The starting design was an 86-residue minibinder that laid a β-sheet and a helix against a bacterial protein containing a polymerase nucleotidyl transferase domain.

Target sequence: MKLEFNAEAVRQFCRERGVARLELFGSALRDDFRPDSDADLLCTMKPEQECTLLGWVDMQFKLEEIFGRRVDLVSRHGIERSKNRFRRPAILSTAVPIFVADHVDCSAVSDGSNSPVPASQAPN

Starting binder sequence: QLGILVSSKNAVALYFPEKDTFYIARIENGEVRRVREFRGGDVVADRREMLEKEFGEKIKIAKKKGYYISDNYIIRIVKSKEEMLQ

Co-folded model of the target and the binder:
Amino acid sequence: MKLEFNAEAVRQFCRERGVARLELFGSALRDDFRPDSDADLLCTMKPEQECTLLGWVDMQFKLEEIFGRRVDLVSRHGIERSKNRFRRPAILSTAVPIFVADHVDCSAVSDGSNSPVPASQAPN
Amino acid sequence: QLGILVSSKNAVALYFPEKDTFYIARIENGEVRRVREFRGGDVVADRREMLEKEFGEKIKIAKKKGYYISDNYIIRIVKSKEEMLQ
């Protein structure tokens, strides 16, 4: 995985906002990921957590601050209901979890994230 | 082309149905910041579904009166993306 990020910040954000699952998909999982590429995120909210359209917009911008790049935040429910027969399985079968609330162990959340120090965490 | 503008204290969403285009922005210190544009694709489909589910009936009211006001948000019918900055 070529995308570096602050796993601790992601965990805190997800807990504060009632996110059950946050996953990477798209170019971040491929070798052609660029420094100017967007981070594509698939989000599942906890069942008891309501999220409005404008709340979703706010979450997207907060995640941009955490990832240091533009974020496309997509609902997992929205993808599961997509009628695009190629897009749905391409996303859902390849998405990689970076946060899961039900089995929260920091070592299991990000693929290699405990090892990589995201550039945003480097001493100035 | 008419757009559906929904704004709260800290966020703005604007959808133009005929172009299938969403704009989003953050409100910081009373100012609209960091405008993002999305044309079609997964993000627009996702946002369009949220918009209709949450605001569909209120949008009908806004289309008749030009706006709908609640405690937490305002819906306006606008003619251009520049109206987002107002």

All structures and binding effects described here came from computation rather than measurement.

The binder's sheet covered a hydrophobic stretch of target helix formed by L54, V57 and F61, with binder R26, R34 and R36 pairing with the nearby target acids E64 and E65. The binder's helix gathered M50, L51 and F55 around target L53. Earlier in that helix, R47 hydrogen-bonded to the target, while D42 and E49 formed salt bridges with target R87 and R81, respectively. Each design was compared with the baseline, the best design up to that point.

When R36K+E54P was introduced, the predicted complex was weaker. In the binder's sheet, K36 kept the salt bridge to target E64 and found the backbone of V71, but lost arginine's packing on F61 and R70. In the helix, P54 gave up packing on target T52 and a hydrogen bond to the L53 backbone. Proline can also distort a helix, though either swap could have been responsible.

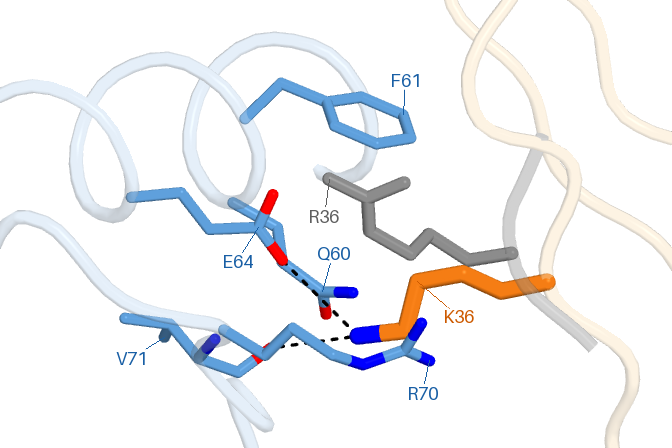
R36K is shown with target Q60, F61, E64, R70 and V71, with the old side chain in gray, the new one in orange and target residues in blue. Each close-up shows one of several predicted models, with close polar atoms joined by dashes; the text follows the consensus of the predictions, so the two can differ.

The computed effect of F38Y+E54D on binding was favorable. On a binder strand, F38 had only grazed target Q60 and D72, whereas tyrosine's hydroxyl hydrogen-bonded to both. The shorter D54 preserved glutamate's contacts with target T52 and L53. The new hydrogen bonds were a plausible explanation, although the swaps were not tested separately. This design became the baseline.

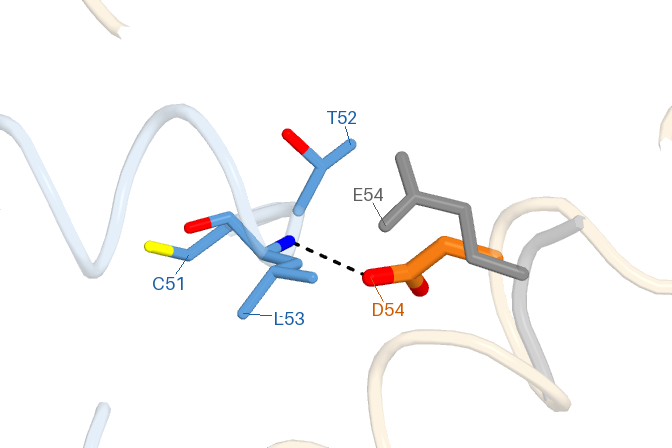
E54D is shown with target C51, T52 and L53.

For Y38S+L51W, the predicted verdict was a loss. Serine retained a hydroxyl but was apparently too short to deliver it to target Q60 and D72, and both hydrogen bonds disappeared. In the binder's helix, W51 packed on target L53 as leucine had, while binder A13 lost touch with that residue. Lost reach, added bulk or both may have mattered.

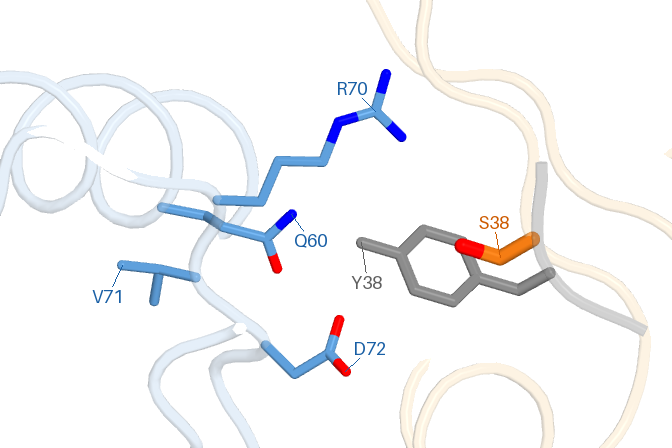
Y38S is shown with target Q60, R70, V71 and D72.

With D46E, the model indicated an improvement in binding. This binder helix position had packed on target S75 and hydrogen-bonded to its backbone. Glutamate, one methylene longer, kept the packing and exchanged the hydrogen bond for a salt bridge with target R81, which probably accounted for the gain. The swap joined the baseline.

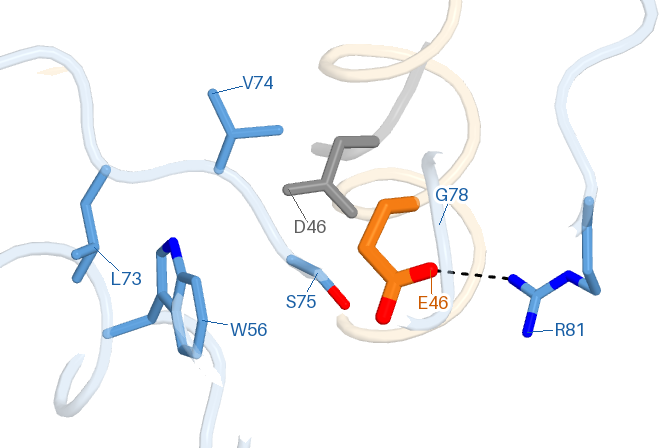
D46E is shown with target W56, L73, V74, S75, G78 and R81.

The N10Q variant's affinity was estimated to be close to the baseline's. From a binder loop, N10 had hydrogen-bonded to target D58, which the longer glutamine only brushed. That bond seemed to contribute little, and the baseline kept asparagine.

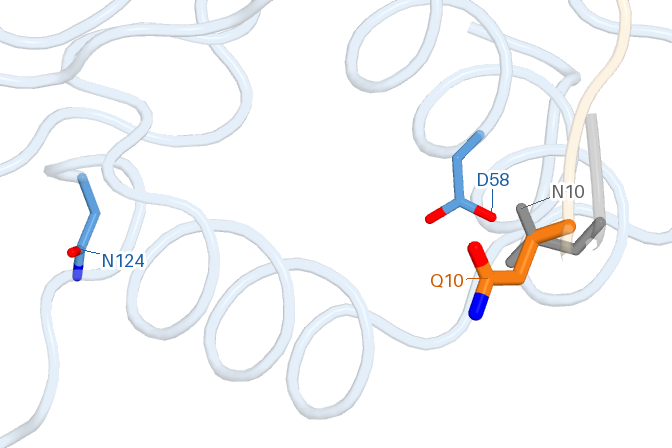
N10Q is shown with target D58 and N124.

Introducing A11G+E49R gave a tighter predicted complex. In the binder's sheet, A11 had packed on target V57, while glycine made only glancing contact with L54. In the helix, E49 had formed a salt bridge with target R81; R49 instead packed against it, placing like charges together. Binder R26 also lost its salt bridge to target E65. Arginines can stack through their flat guanidinium groups, but these contacts did not readily explain the gain. Both swaps were carried forward.

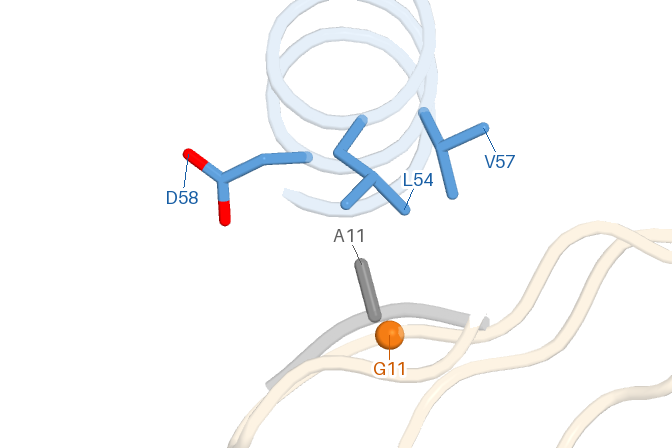
A11G is shown with target L54, V57 and D58.

The modelled effect of F16I+M50N was essentially null. Neither residue at binder strand position 16 made lasting contact with the target. In the helix, M50 had packed on target L53 and W56, and the smaller, polar asparagine reached only L53. The W56 contact therefore looked dispensable here, and the baseline stood.

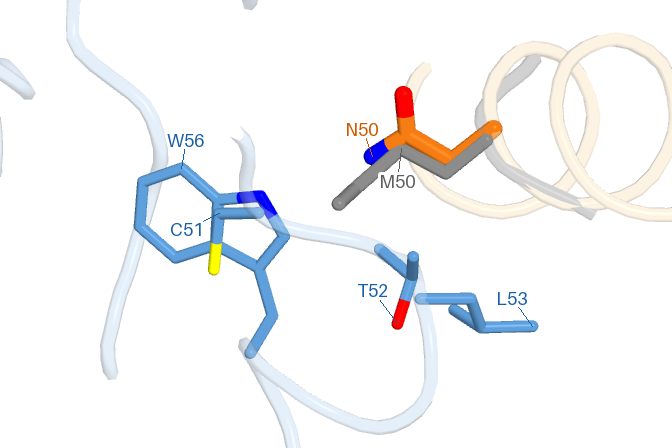
M50N is shown with target C51, T52, L53 and W56.

F22L+E46D came out neutral in the prediction. Leucine lost the packing that F22, on a binder strand, had made on target L53. D46 gave up the salt bridge to target R81 and contact with G78, but packed on V74 and hydrogen-bonded to the side chain and backbone of S75. These contacts may have compensated, suggesting that glutamate's earlier advantage depended on its surroundings. Neither swap was kept.

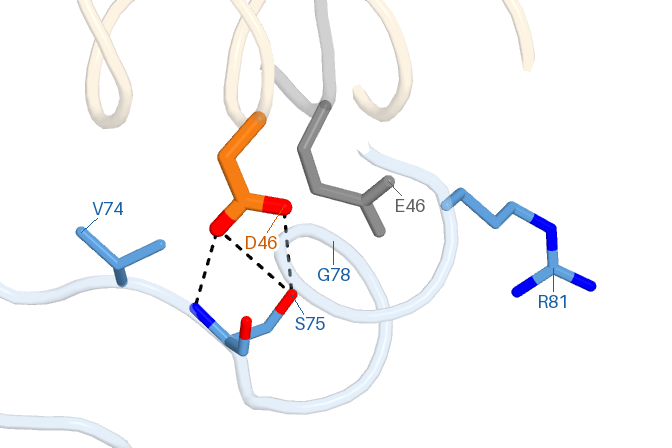
E46D is shown with target V74, S75, G78 and R81.

With I24M+R47F, binding was expected to be impaired. In the binder's sheet, I24 had packed on target V57 and F61, while methionine touched only V57. In the helix, F47 packed on target L53 and W56 but could not reproduce arginine's hydrogen bonds to Q60 and the L73 backbone. Either loss could have weakened the interface.

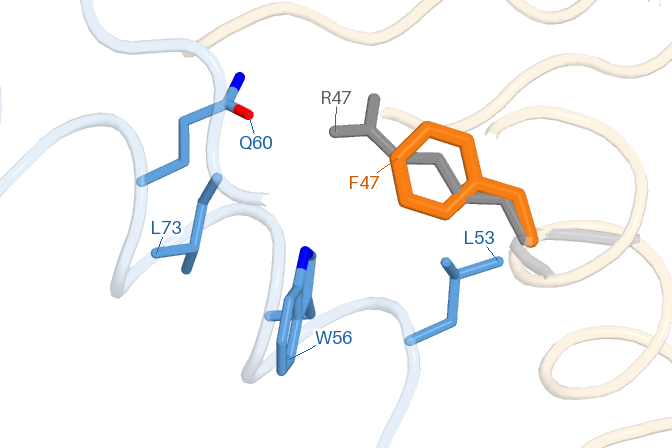
R47F is shown with target L53, W56, Q60 and L73.

The estimated affinity of R47M+D54E was lower than the baseline's. Like phenylalanine, M47 packed on target L53 and W56 and forfeited arginine's hydrogen bonds. E54 made the same contacts with target T52 and L53 as aspartate. Although neither arginine replacement was tested alone, both suggested that hydrophobic packing could not stand in for its hydrogen-bonding tip.

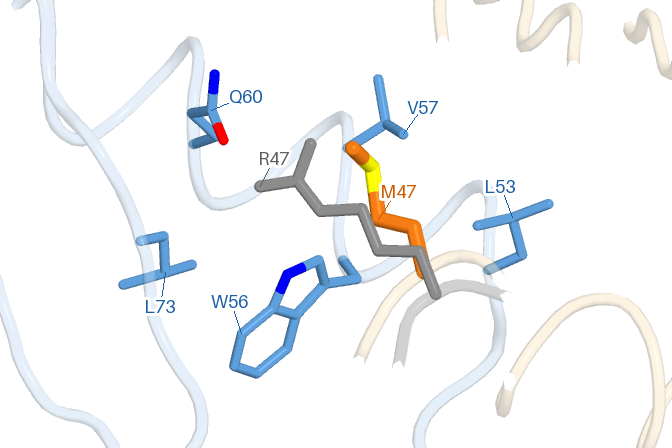
R47M is shown with target L53, W56, V57, Q60 and L73.

When R34I was introduced, the modelled complex was weaker. From a binder loop, R34 had packed on target F61 and formed salt bridges with E64 and E65. Isoleucine preserved only the packing. Binder R26 switched from target D58 to E65, and binder N10 lost its bond to D58. This single swap pointed to the value of a positive charge beside the target's acidic pair.

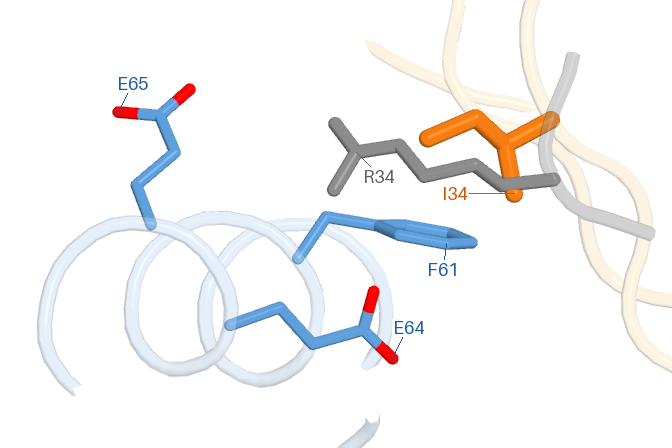
R34I is shown with target F61, E64 and E65.

E37F had no appreciable predicted effect on binding. At this binder strand position, both glutamate and phenylalanine scarcely reached target R70, so exchanging a charge for an aromatic ring probably had little to act on. The baseline kept E37.

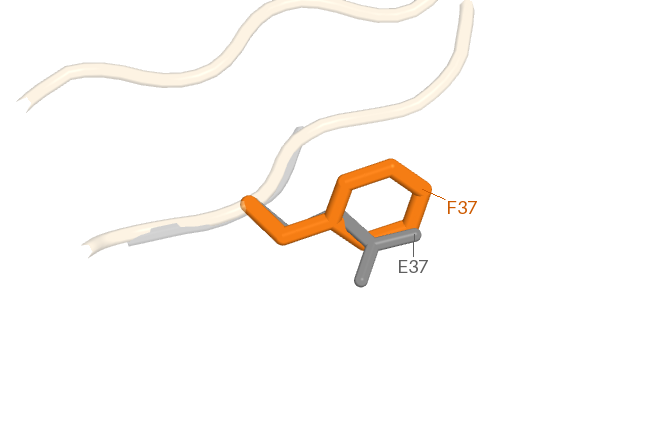
E37F is shown with no target residue near enough to draw.

The computed verdict on R26M+D42N was a loss. In the binder's sheet, M26 still packed on target F61 and removed a like charge near K62, but lost the salt bridge to D58. In the helix, N42 kept packing on target I79 and a hydrogen bond to S82, but lost packing on S82 and the salt bridge to R87. Each swap removed a charge pair, so the cost could not be assigned to either.

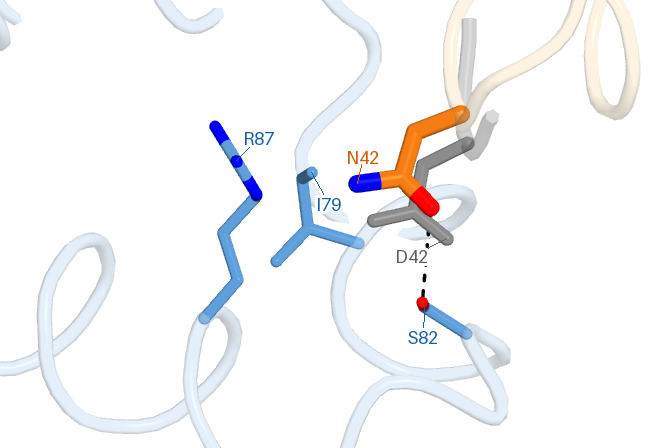
D42N is shown with target I79, S82 and R87.

With F22A, the model indicated no real change. Removing the ring ended this strand position's packing on target L53. Binder R47 also lost contact with L53, while binder S8 picked up target L54. Together with the leucine variant, this suggested that the ring was not essential for binding, though F22 stayed in the baseline.

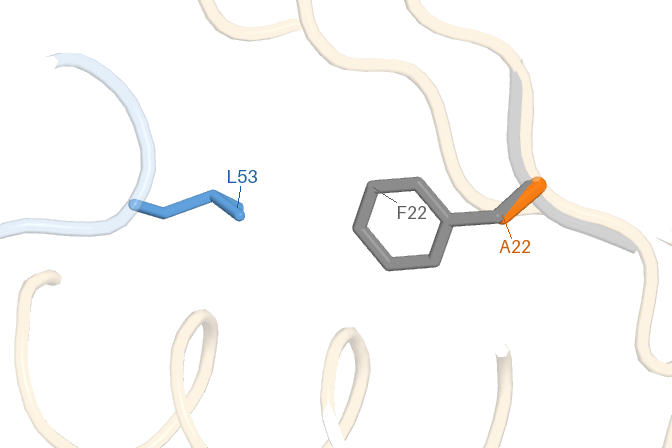
F22A is shown with target L53.

The affinity of D42E+E46N was estimated to fall below the baseline's. In the binder's helix, E42 retained contact with target I79 and S82 but, despite its charge, no longer paired with R87. N46 lost the salt bridge to target R81 and only skimmed S75 and G78. Geometry as well as charge seemed to matter here, although the swaps' effects were not separated.

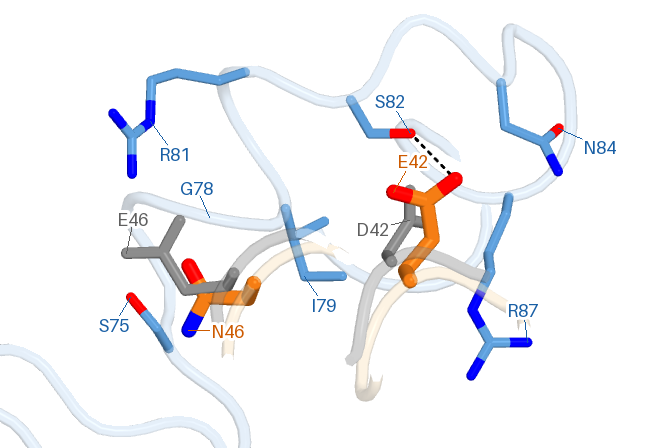
D42E+E46N is shown with target S75, G78, I79, R81, S82, N84 and R87.

Introducing A25L+R34H weakened the predicted complex. Binder strand position 25 stayed marginal, with alanine grazing target V57 and F61 and leucine only F61. Histidine, shorter than arginine and usually uncharged, packed on target F61 without bridging to E64 or E65. Binder R26 again moved from target D58 to E65. The resemblance to R34I made the missing arginine the likelier cause.

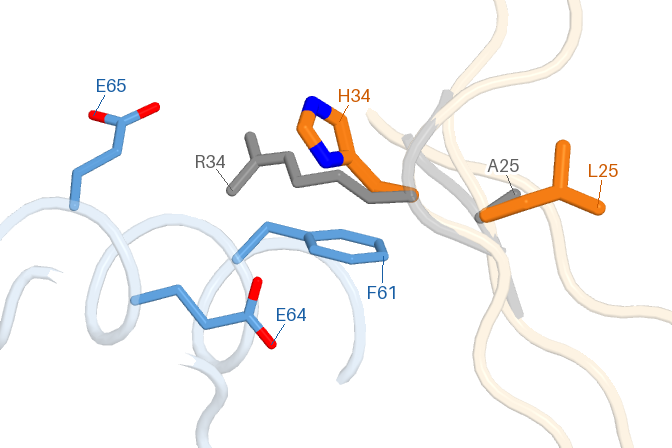
A25L+R34H is shown with target F61, E64 and E65.

The computed effect of E37L was negligible. Leucine lost glutamate's faint contact with target R70 and made no lasting replacement. As with phenylalanine, this binder position appeared to lie outside the working interface, and the baseline was unchanged.

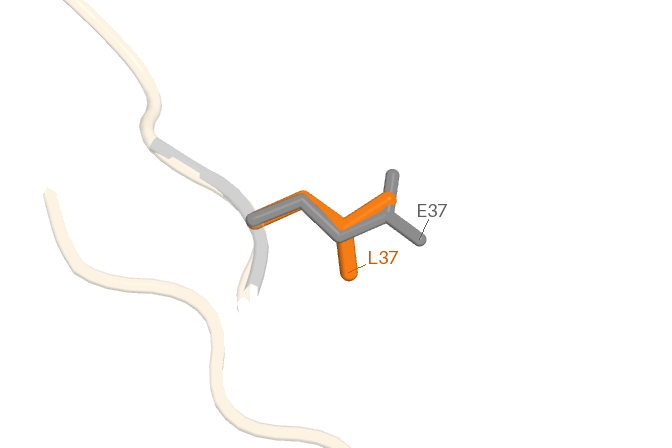
E37L is shown with no target residue near enough to draw.

The best design overall carried A11G+F38Y+D46E+E49R+E54D. It was predicted to bind far better than the starting design, and its interface was modelled with confidence.

Final binder sequence: QLGILVSSKNGVALYFPEKDTFYIARIENGEVRRVREYRGGDVVAERRRMLEKDFGEKIKIAKKKGYYISDNYIIRIVKSKEEMLQ

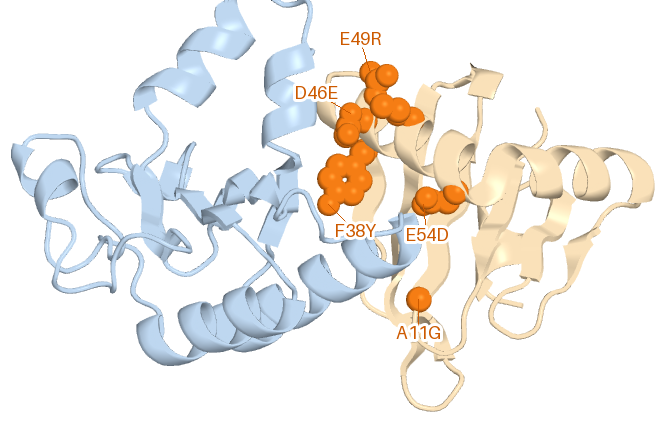
The final complex is shown with the target in pale blue, the binder in pale orange and side chains that differ from the start as orange spheres.

For this target, the predictions favored a hydrophobic center bordered by well-placed polar groups. Binder V6, I24, M50, L51 and F55 covered target L53, L54, W56, V57 and F61. Around them, the best-supported choice was arginine at binder position 34, facing target E64 and E65. Evidence from paired swaps also favored arginine at 47, for target Q60 and the L73 backbone, and tyrosine at 38, for target Q60 and D72.

The models further favored aspartate at binder position 42, facing target R87, and an acid at 46, where glutamate reached target R81 and aspartate was later tolerated. R26, R36 and D54 looked worth keeping, while G11 and R49 were supported only as a pair. Binder positions 10, 16, 22, 37 and 50 accepted the swaps tried with little predicted effect. The changes to avoid, by these predictions, were replacing R34 or R47 with uncharged side chains, shortening Y38, disturbing the charge pairs with target R81 and R87 from positions 46 and 42 together, and possibly putting proline into the binding helix.